An arginine projects from a surface loop of acylphosphatase from Ustilaginomycotina, and the antibody Fv considered here is modelled over that loop and the helices beside it. All structures and effects on binding are computed rather than measured, and may be mistaken.

The target sequence is: MSSYLYFRVTGLVQGVLFRKSTLQQAHDLQLRGWVRNEPDGSVCGEAAGPTEHVQRLRDYLHIGPREARVDNVDVMFIKHHDISTSTLPIPFEIRS

The starting Fv is: VH: QITLKESGPTLVKPTQTLTLTCTVSGFSSEYDLDHWIRQPPGKALEWLGVILSNGFKLYNAAFMSRLTITKDNSKNQVVLTMNNMDPVDTATYYCARWRKRSPESHYWGQGTLVTVSS VL: DIQMTQSPSSLSASVGDRVTITCKASQDVYYFLAWYQQKPGKAPKLLIYDASKRATGVPDRFSGSGYGTDFTFTISSLQPEDIATYFCQQDAYYPITFGQGTKLEIK

Folding the sequences together gives this model.
Amino acid sequence: MSSYLYFRVTGLVQGVLFRKSTLQQAHDLQLRGWVRNEPDGSVCGEAAGPTEHVQRLRDYLHIGPREARVDNVDVMFIKHHDISTSTLPIPFEIRS
Amino acid sequence: QITLKESGPTLVKPTQTLTLTCTVSGFSSEYDLDHWIRQPPGKALEWLGVILSNGFKLYNAAFMSRLTITKDNSKNQVVLTMNNMDPVDTATYYCARWRKRSPESHYWGQGTLVTVSS
Amino acid sequence: DIQMTQSPSSLSASVGDRVTITCKASQDVYYFLAWYQQKPGKAPKLLIYDASKRATGVPDRFSGSGYGTDFTFTISSLQPEDIATYFCQQDAYYPITFGQGTKLEIK
Repeated sequence: MSSYLYFRVTGLVQGVLFRKSTLQQAHDLQLRGWVRNEPDGSVCGEAAGPTEHVQRLRDYLHIGPREARVDNVDVMFIKHHDISTSTLPIPFEIRS
Repeated sequence: QITLKESGPTLVKPTQTLTLTCTVSGFSSEYDLDHWIRQPPGKALEWLGVILSNGFKLYNAAFMSRLTITKDNSKNQVVLTMNNMDPVDTATYYCARWRKRSPESHYWGQGTLVTVSS
Repeated sequence: DIQMTQSPSSLSASVGDRVTITCKASQDVYYFLAWYQQKPGKAPKLLIYDASKRATGVPDRFSGSGYGTDFTFTISSLQPEDIATYFCQQDAYYPITFGQGTKLEIK
């Protein structure tokens, strides 16, 4: 069973290896998607794959890497996502 | 100054549930990361999971199906529950408080040896 | 998961010797690498954090270096009280992972 996640992370989340740590987590979880720094200081992205693995990425985002301060994580989580029609990047990537 | 002490049973039978409590003395921070870490005899430390003061938690995937970590901020207690114990789970169990953005702040409990045998 | 491979697994040296222990990460952990000392029956004690910084109260004979995947821990002049197991730990990524340890003995 596959799920989809959109996320927006706010706090002290840029310049603290957030994108690189998210990339590593997503690769370990075999998720497709992307992560990007936003001009407003947030970190945003999308992920899709096995529901359990998407849930673990979501849980990680609330904690973040050691130097981050995560104030909030806004999510859109969709169960029963049809992965066969997904256009999200494989492998998971950092976008500029 | 922060001190941590693990408490709970030292002997558990296979299939039983282990519950350990970590009591933390000293002041708390919103940046506290409360970890459970174990060490099988003669082997490397294994990270089990972490809980933040706001209740968000992350578990090691190898244990997440039988692991629960909870925190009571008013009592400054962190509780580990691990279901379906097996002799391979015999280890010294540590709680530790680390802090985000404070890399030297690594406070460890003394550890408690939990033996799982018939 | 990031695997931390430590060598040697055990080591015997004399008082006054220079001791070197290495730790290799399976992926880039930048400088997020710590070294611990653990004596039998005791909790780990942090010696080095962020690859090269000594924790408060740690004697200057203990040092660390490295960045990325290859890290070195050194005791410049071994003392009798340094008998312990030493291990590395990364906290760049979850799950937190530890080296298997190096048991240090005095001849």

Antibody residues carry the prefix H: or L: for the heavy or light chain and are numbered sequentially along each; residues without a prefix belong to the target. The loop arginine, Arg66, forms salt bridges with L:Asp50 and L:Asp91, while H:Lys100 and H:Arg101 of CDR-H3 hydrogen bond to the surrounding backbone. CDR-H2 lies against the helix bearing Tyr60, His62 and Ile63, and the light chain covers the stretch from Leu17 to Gln25. Each variant is made from, and compared with, the best design so far, called the parent sequence.

Scoring L:Asp50 to Glu with L:Asp91 to Val suggests far poorer binding to the target. The mutations lengthen one acidic partner of Arg66 and make the other nonpolar. No reliable bound structure emerges, so disrupted charge pairing is only an inference from the parent's contacts.

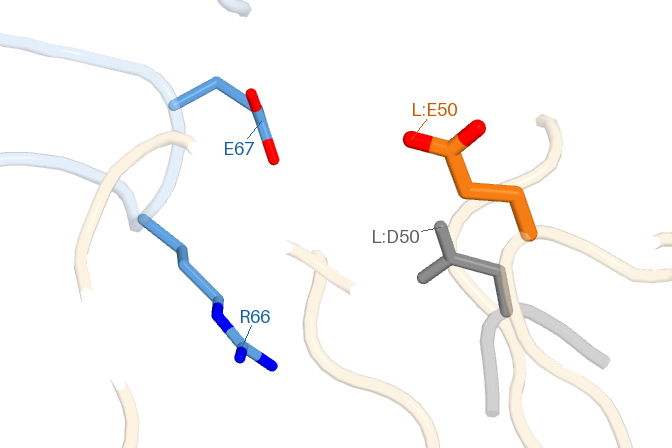
L:Asp50 to Glu beside Arg66 and Glu67, with the old side chain in gray, the new one in orange and the target's residues in blue. Only one of the repeated predictions is pictured each time, with dashes for its possible hydrogen bonds; the text counts only contacts that most of the models share.

The predicted affinity of the variant carrying H:Arg101 to Gln and H:Pro103 to Thr comes out behind that of the parent sequence. Glutamine retains the hydrogen bonds to the backbone of Arg66 and Glu67, threonine rests on Arg66 as proline does, and L:Tyr31 gains a hydrogen bond to Glu67. These contacts do not explain the decline, although the lost positive charge or a looser CDR-H3 could contribute.

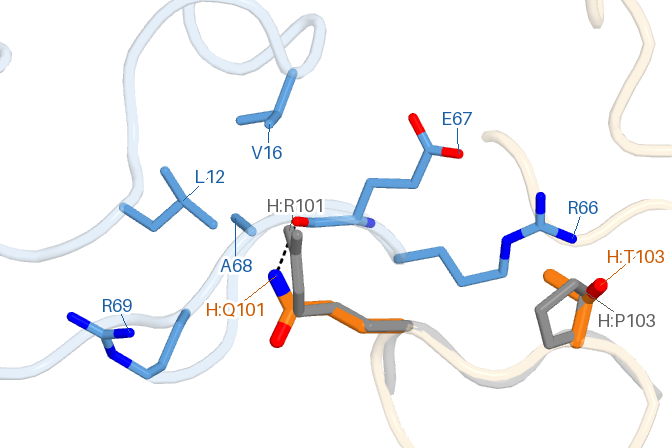
H:Arg101 to Gln and H:Pro103 to Thr, with the target loop from Arg66 to Arg69.

Per the model, binding moves upward after H:Tyr31 to Ser and L:Phe32 to Leu. Curiously, both mutations remove contacts. Serine gives up the tyrosine's packing against Arg69, and leucine only grazes Leu17 and Arg66, where phenylalanine lies against these and Glu67. H:Leu58 also parts from Ile63. Smaller side chains may ease crowding around the loop, but the contacts offer no direct explanation. Both mutations enter the parent sequence.

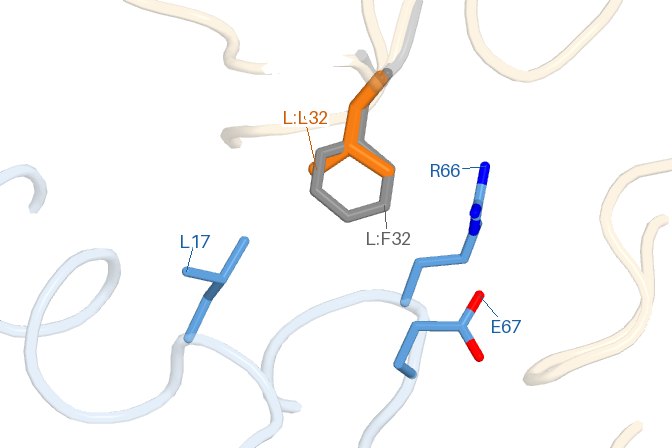
L:Phe32 to Leu, with Leu17, Arg66 and Glu67.

Scoring H:Leu58 to Ile with L:Asp50 to Asn points to poorer binding. Isoleucine keeps the contact with Tyr60 and adds Ile63, which L:Tyr94 relinquishes, and the parent's hydrogen bond from the H:Tyr59 backbone to Arg56 disappears. Asparagine reduces the salt bridge with Arg66 to a hydrogen bond. Since it nearly matches aspartate in shape, the missing charge is a plausible cost, though it cannot be separated from the change in CDR-H2.

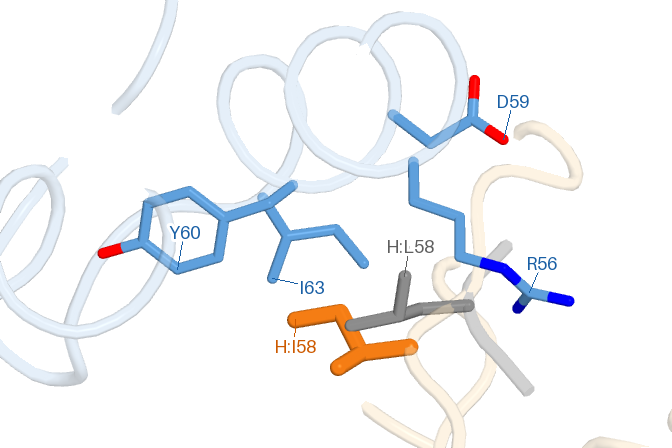
H:Leu58 to Ile, with Arg56, Asp59, Tyr60 and Ile63.

With H:Phe56 to Leu and H:Leu58 to Val, computed affinity falls far behind the parent's. The smaller residues still meet the helix, leucine at His62 and valine at Tyr60 and Ile63, but the bond between H:Tyr59 and Arg56 is again lost. Thinner hydrophobic cover may matter, yet the contacts change too little to account for so large a drop.

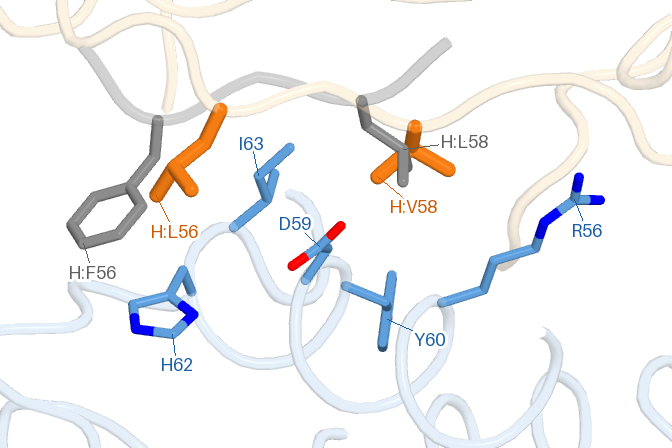
H:Phe56 to Leu and H:Leu58 to Val, with Tyr60, His62 and Ile63.

Modelled binding after H:Pro103 to Ala and L:Tyr94 to Trp moves neither clearly up nor down. Alanine loses most of proline's contact with Arg66. Tryptophan in CDR-L3 preserves the backbone hydrogen bond to Gln25 and the packing against Tyr60 and Ile63, and adds a hydrogen bond to the Gly64 backbone, while L:Gln27 loses its bond to Gln24. Gains and losses may cancel, or each may be small. The parent sequence is retained.

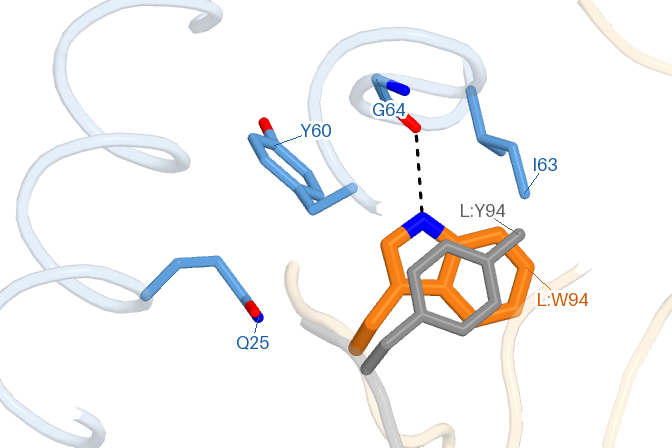
L:Tyr94 to Trp, with Gln25, Tyr60, Ile63 and Gly64.

Scoring H:Phe56 to Tyr with H:Arg101 to Gly suggests much weaker binding. Tyrosine adds a hydrogen bond to His62 and spreads onto Asp59 and Ile63. Glycine, however, scarcely reaches Arg66 and forfeits arginine's hydrogen bonds to the loop. The contacts of H:Leu52 with Ile63, H:Tyr59 with Arg56 and L:Gln27 with Gln24 also vanish, which suggests a disturbance extending well beyond the mutated positions.

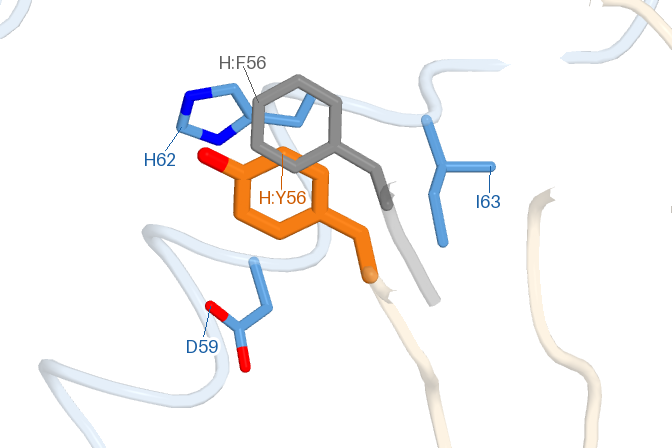
H:Phe56 to Tyr, with Asp59, His62 and Ile63.

When H:Arg101 to Gly is paired with L:Tyr93 to Phe, predicted affinity trails that of the parent sequence. Phenylalanine sits against Ser21 and Gln24 just as tyrosine does, so that packing does not need the hydroxyl. Glycine again releases the backbone of Arg66 and Glu67, making it the likelier source of the loss.

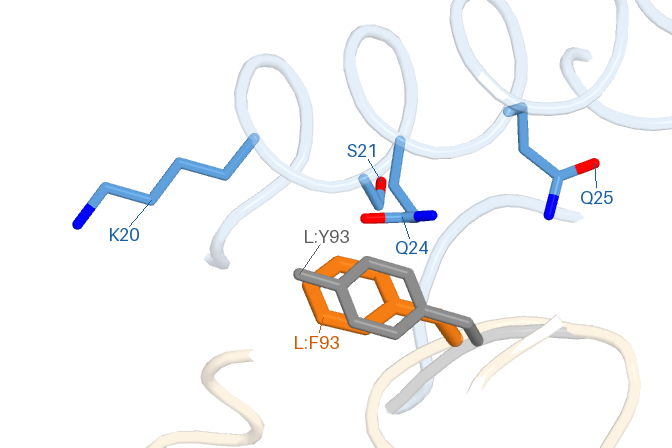
L:Tyr93 to Phe, with Lys20, Ser21, Gln24 and Gln25.

Following H:Lys100 to Ile and L:Tyr94 to Phe, binding in the model moves sharply downward. Phenylalanine reproduces the tyrosine's contacts, which directs suspicion to the heavy chain. There, lysine hydrogen bonds to the backbone of Ile63, Gly64, Pro65 and Ala68, where the end of a helix is likely to offer carbonyl oxygens to an ammonium group. The isoleucine side chain cannot donate hydrogen bonds and merely brushes Arg66, Ala68 and Arg69.

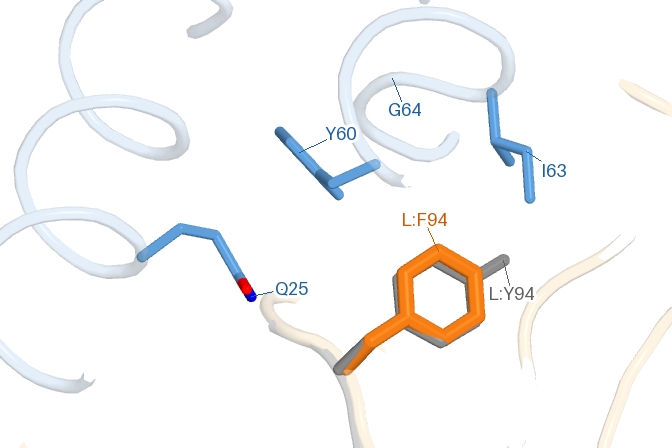
L:Tyr94 to Phe, with Gln25, Tyr60, Ile63 and Gly64.

Scoring L:Tyr30 to Val with L:Leu32 to Trp indicates poorer binding. Within CDR-L1, valine keeps Lys20 but loses Leu17, which the bulky tryptophan now meets along with Pro65. L:Asp28 gains a salt bridge to Lys20, but L:Asp50 comes close to the like charge of Glu67, and the hydrogen bonds to Arg56 and Gln24 are lost. Redistributing bulk in this loop appears to shift the wider interface unfavorably.

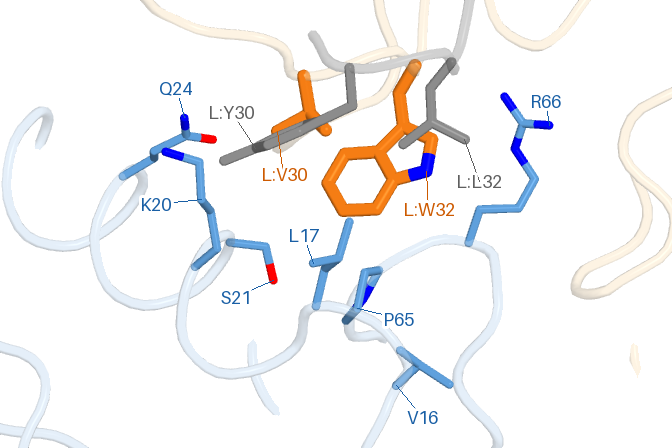
L:Tyr30 to Val and L:Leu32 to Trp, with Leu17, Lys20, Pro65 and Arg66.

The expected affinity of the variant with H:Tyr59 to Val and L:Asp91 to Tyr comes out far below the parent's. H:Val59 lacks the backbone bond to Arg56 and makes no lasting contact, while L:Tyr91 offers Arg66 only a glancing touch in place of a salt bridge. The lost charge pair is a credible cause, consistent with the earlier replacement of L:Asp91, although both mutations remove an interaction.

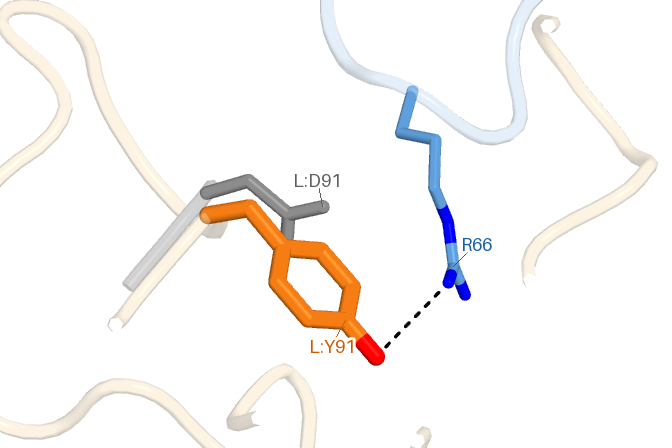
L:Asp91 to Tyr beside Arg66.

Per the model, H:Tyr59 to Trp with H:Arg101 to Phe sends binding steeply downward. Tryptophan maintains the backbone bond to Arg56. Phenylalanine lies against Ala68 and Arg69 and makes none of arginine's hydrogen bonds to Arg66 and Glu67. Nonpolar packing thus seems a poor substitute for polar recognition of this backbone, though the larger ring at H:59 may carry its own cost.

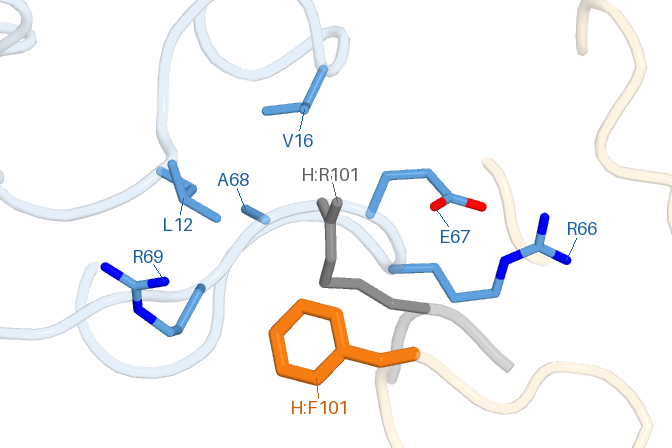
H:Arg101 to Phe, with Arg66, Glu67, Ala68 and Arg69.

Scoring H:Phe56 to Tyr with H:Lys57 to Gln suggests essentially unchanged binding. Tyrosine adds a hydrogen bond to His62 and contact with Ile63, while glutamine, like lysine, stays at the fringe of Asp59 and Ile63. The new bond may only repay the cost of removing water from the hydroxyl. The parent sequence stands, and the result implies that H:Tyr56 alone is unlikely to explain the large loss seen when it accompanies H:Gly101.

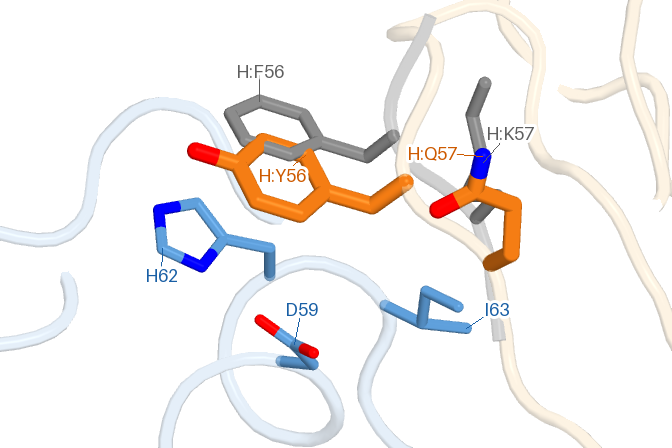
H:Phe56 to Tyr and H:Lys57 to Gln, with Asp59, His62 and Ile63.

For H:Leu58 to Phe with H:Lys100 to Val, predicted affinity lies far behind that of the parent sequence. The complex cannot be modelled with confidence, so its contacts are unknown. Valine cannot supply lysine's hydrogen bonds to the target backbone, echoing the isoleucine variant, and phenylalanine might also fit badly where leucine meets Tyr60.

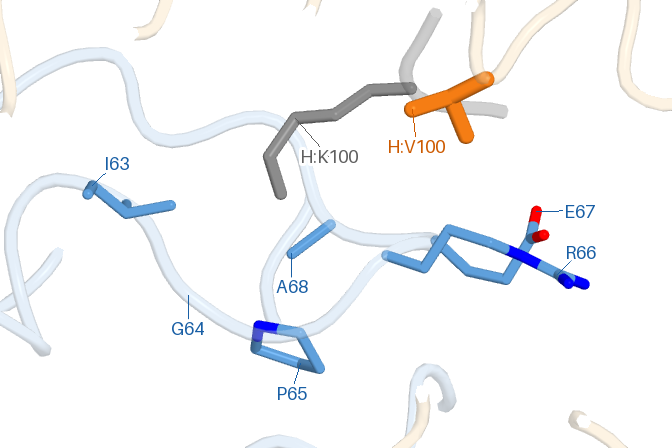
H:Lys100 to Val, superimposed on the parent's pose, with target residues Ile63 to Ala68.

After H:Ser102 to Gln and L:Ala92 to Leu, modelled binding moves upward. Neither serine nor glutamine at H:102 engages the target persistently. In CDR-L3, alanine only just reaches Ser21, whereas leucine settles against Leu17, and H:Arg101 gains contact with Ala68. Burying nonpolar surface between the leucines is the simplest explanation, though glutamine could help by shaping CDR-H3. Both mutations are carried forward.

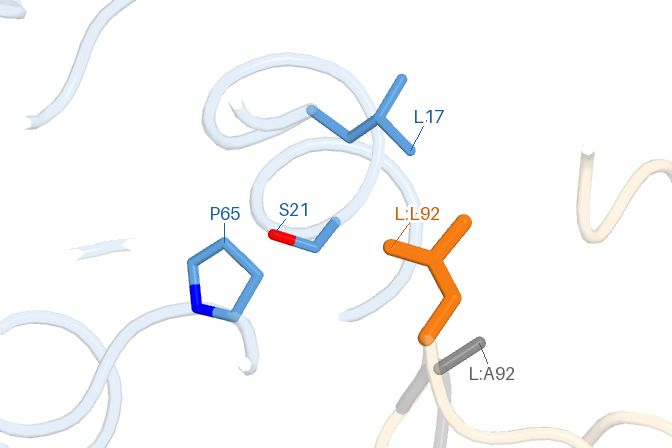
L:Ala92 to Leu, with Leu17, Ser21 and Pro65.

Scoring H:Asn54 to Lys with H:Trp98 to Phe suggests better binding than the updated parent sequence. Neither original residue has a stable contact with the target, nor does the new phenylalanine. Lysine comes marginally within reach of Asp71, and L:Leu32 now rests against Arg66. Charge attraction or a subtle adjustment of CDR-H3 could be responsible, but the contacts are too slight to decide. This variant becomes the parent sequence.

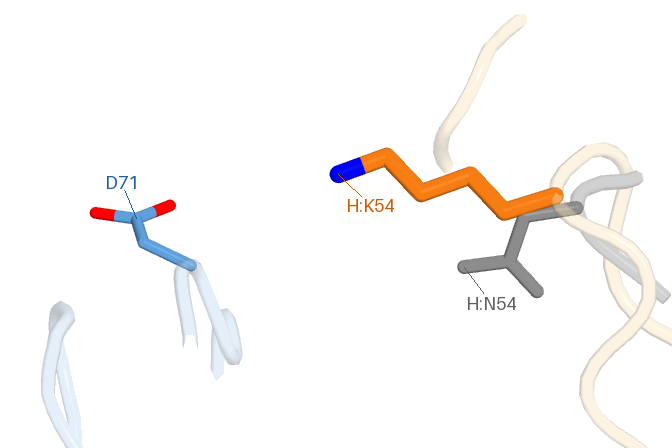
H:Asn54 to Lys near Asp71.

The computed affinity of the variant combining H:Arg101 to Gly and L:Leu32 to Tyr comes out behind the parent's. Tyrosine extends from Arg66 to Leu17 and Glu67, hydrogen bonding to the latter, and L:Tyr30 gains a bond to Lys20. Glycine here preserves the backbone pairing with Arg66 but loses Glu67 and Ala68. The arginine side chain may therefore matter in its own right, or an aromatic ring at L:32 may be unfavorable despite its added contacts.

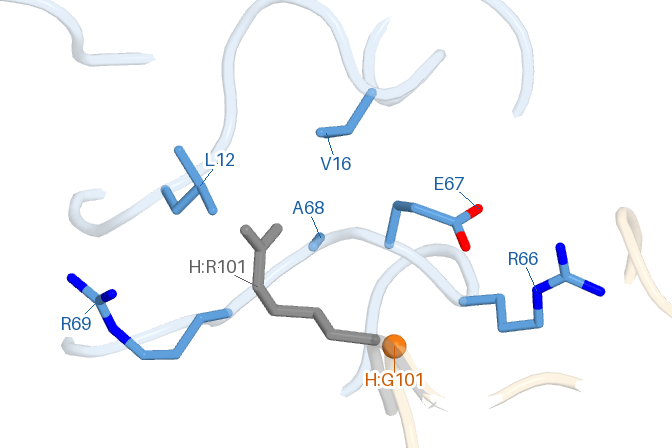
H:Arg101 to Gly, with Arg66, Glu67, Ala68 and Arg69.

The best design overall combines H:Tyr31 to Ser, H:Asn54 to Lys, H:Trp98 to Phe, H:Ser102 to Gln, L:Phe32 to Leu and L:Ala92 to Leu. It is predicted to bind far better than the starting Fv, through a confidently modelled interface.

Its sequence is: VH: QITLKESGPTLVKPTQTLTLTCTVSGFSSESDLDHWIRQPPGKALEWLGVILSKGFKLYNAAFMSRLTITKDNSKNQVVLTMNNMDPVDTATYYCARFRKRQPESHYWGQGTLVTVSS VL: DIQMTQSPSSLSASVGDRVTITCKASQDVYYLLAWYQQKPGKAPKLLIYDASKRATGVPDRFSGSGYGTDFTFTISSLQPEDIATYFCQQDLYYPITFGQGTKLEIK

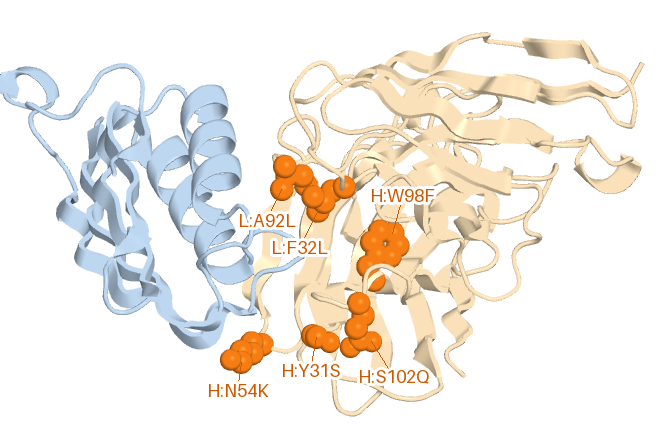
The final complex, with the target in pale blue, the Fv in pale orange and the side chains that differ from the start as orange spheres.

Because the mutations come in pairs, the preferences of individual positions remain inferences. The predictions most consistently favor polar recognition of the Arg66 loop: aspartates at L:50 and L:91 to pair with the arginine, lysine at H:100 to bond to the backbone where the helix ends, and arginine at H:101 to run alongside Arg66 to Ala68. Every variant altering one of these residues is predicted to bind more weakly.

Around this core, the predictions favor hydrophobic cover for Tyr60, His62 and Ile63, supplied by leucine at H:58 and aromatic rings at H:56 and L:94, where tyrosine and tryptophan respectively appear to be tolerated alternatives. On the Leu17 side they favor tyrosine at L:30 and leucines at L:32 and L:92, and a lysine at H:54 may help near Asp71. They argue against neutralizing the charged core, placing glycine or nonpolar side chains where CDR-H3 bonds to the loop, shrinking H:56 and H:58 together, or adding bulk at L:32 merely because it touches more of the target.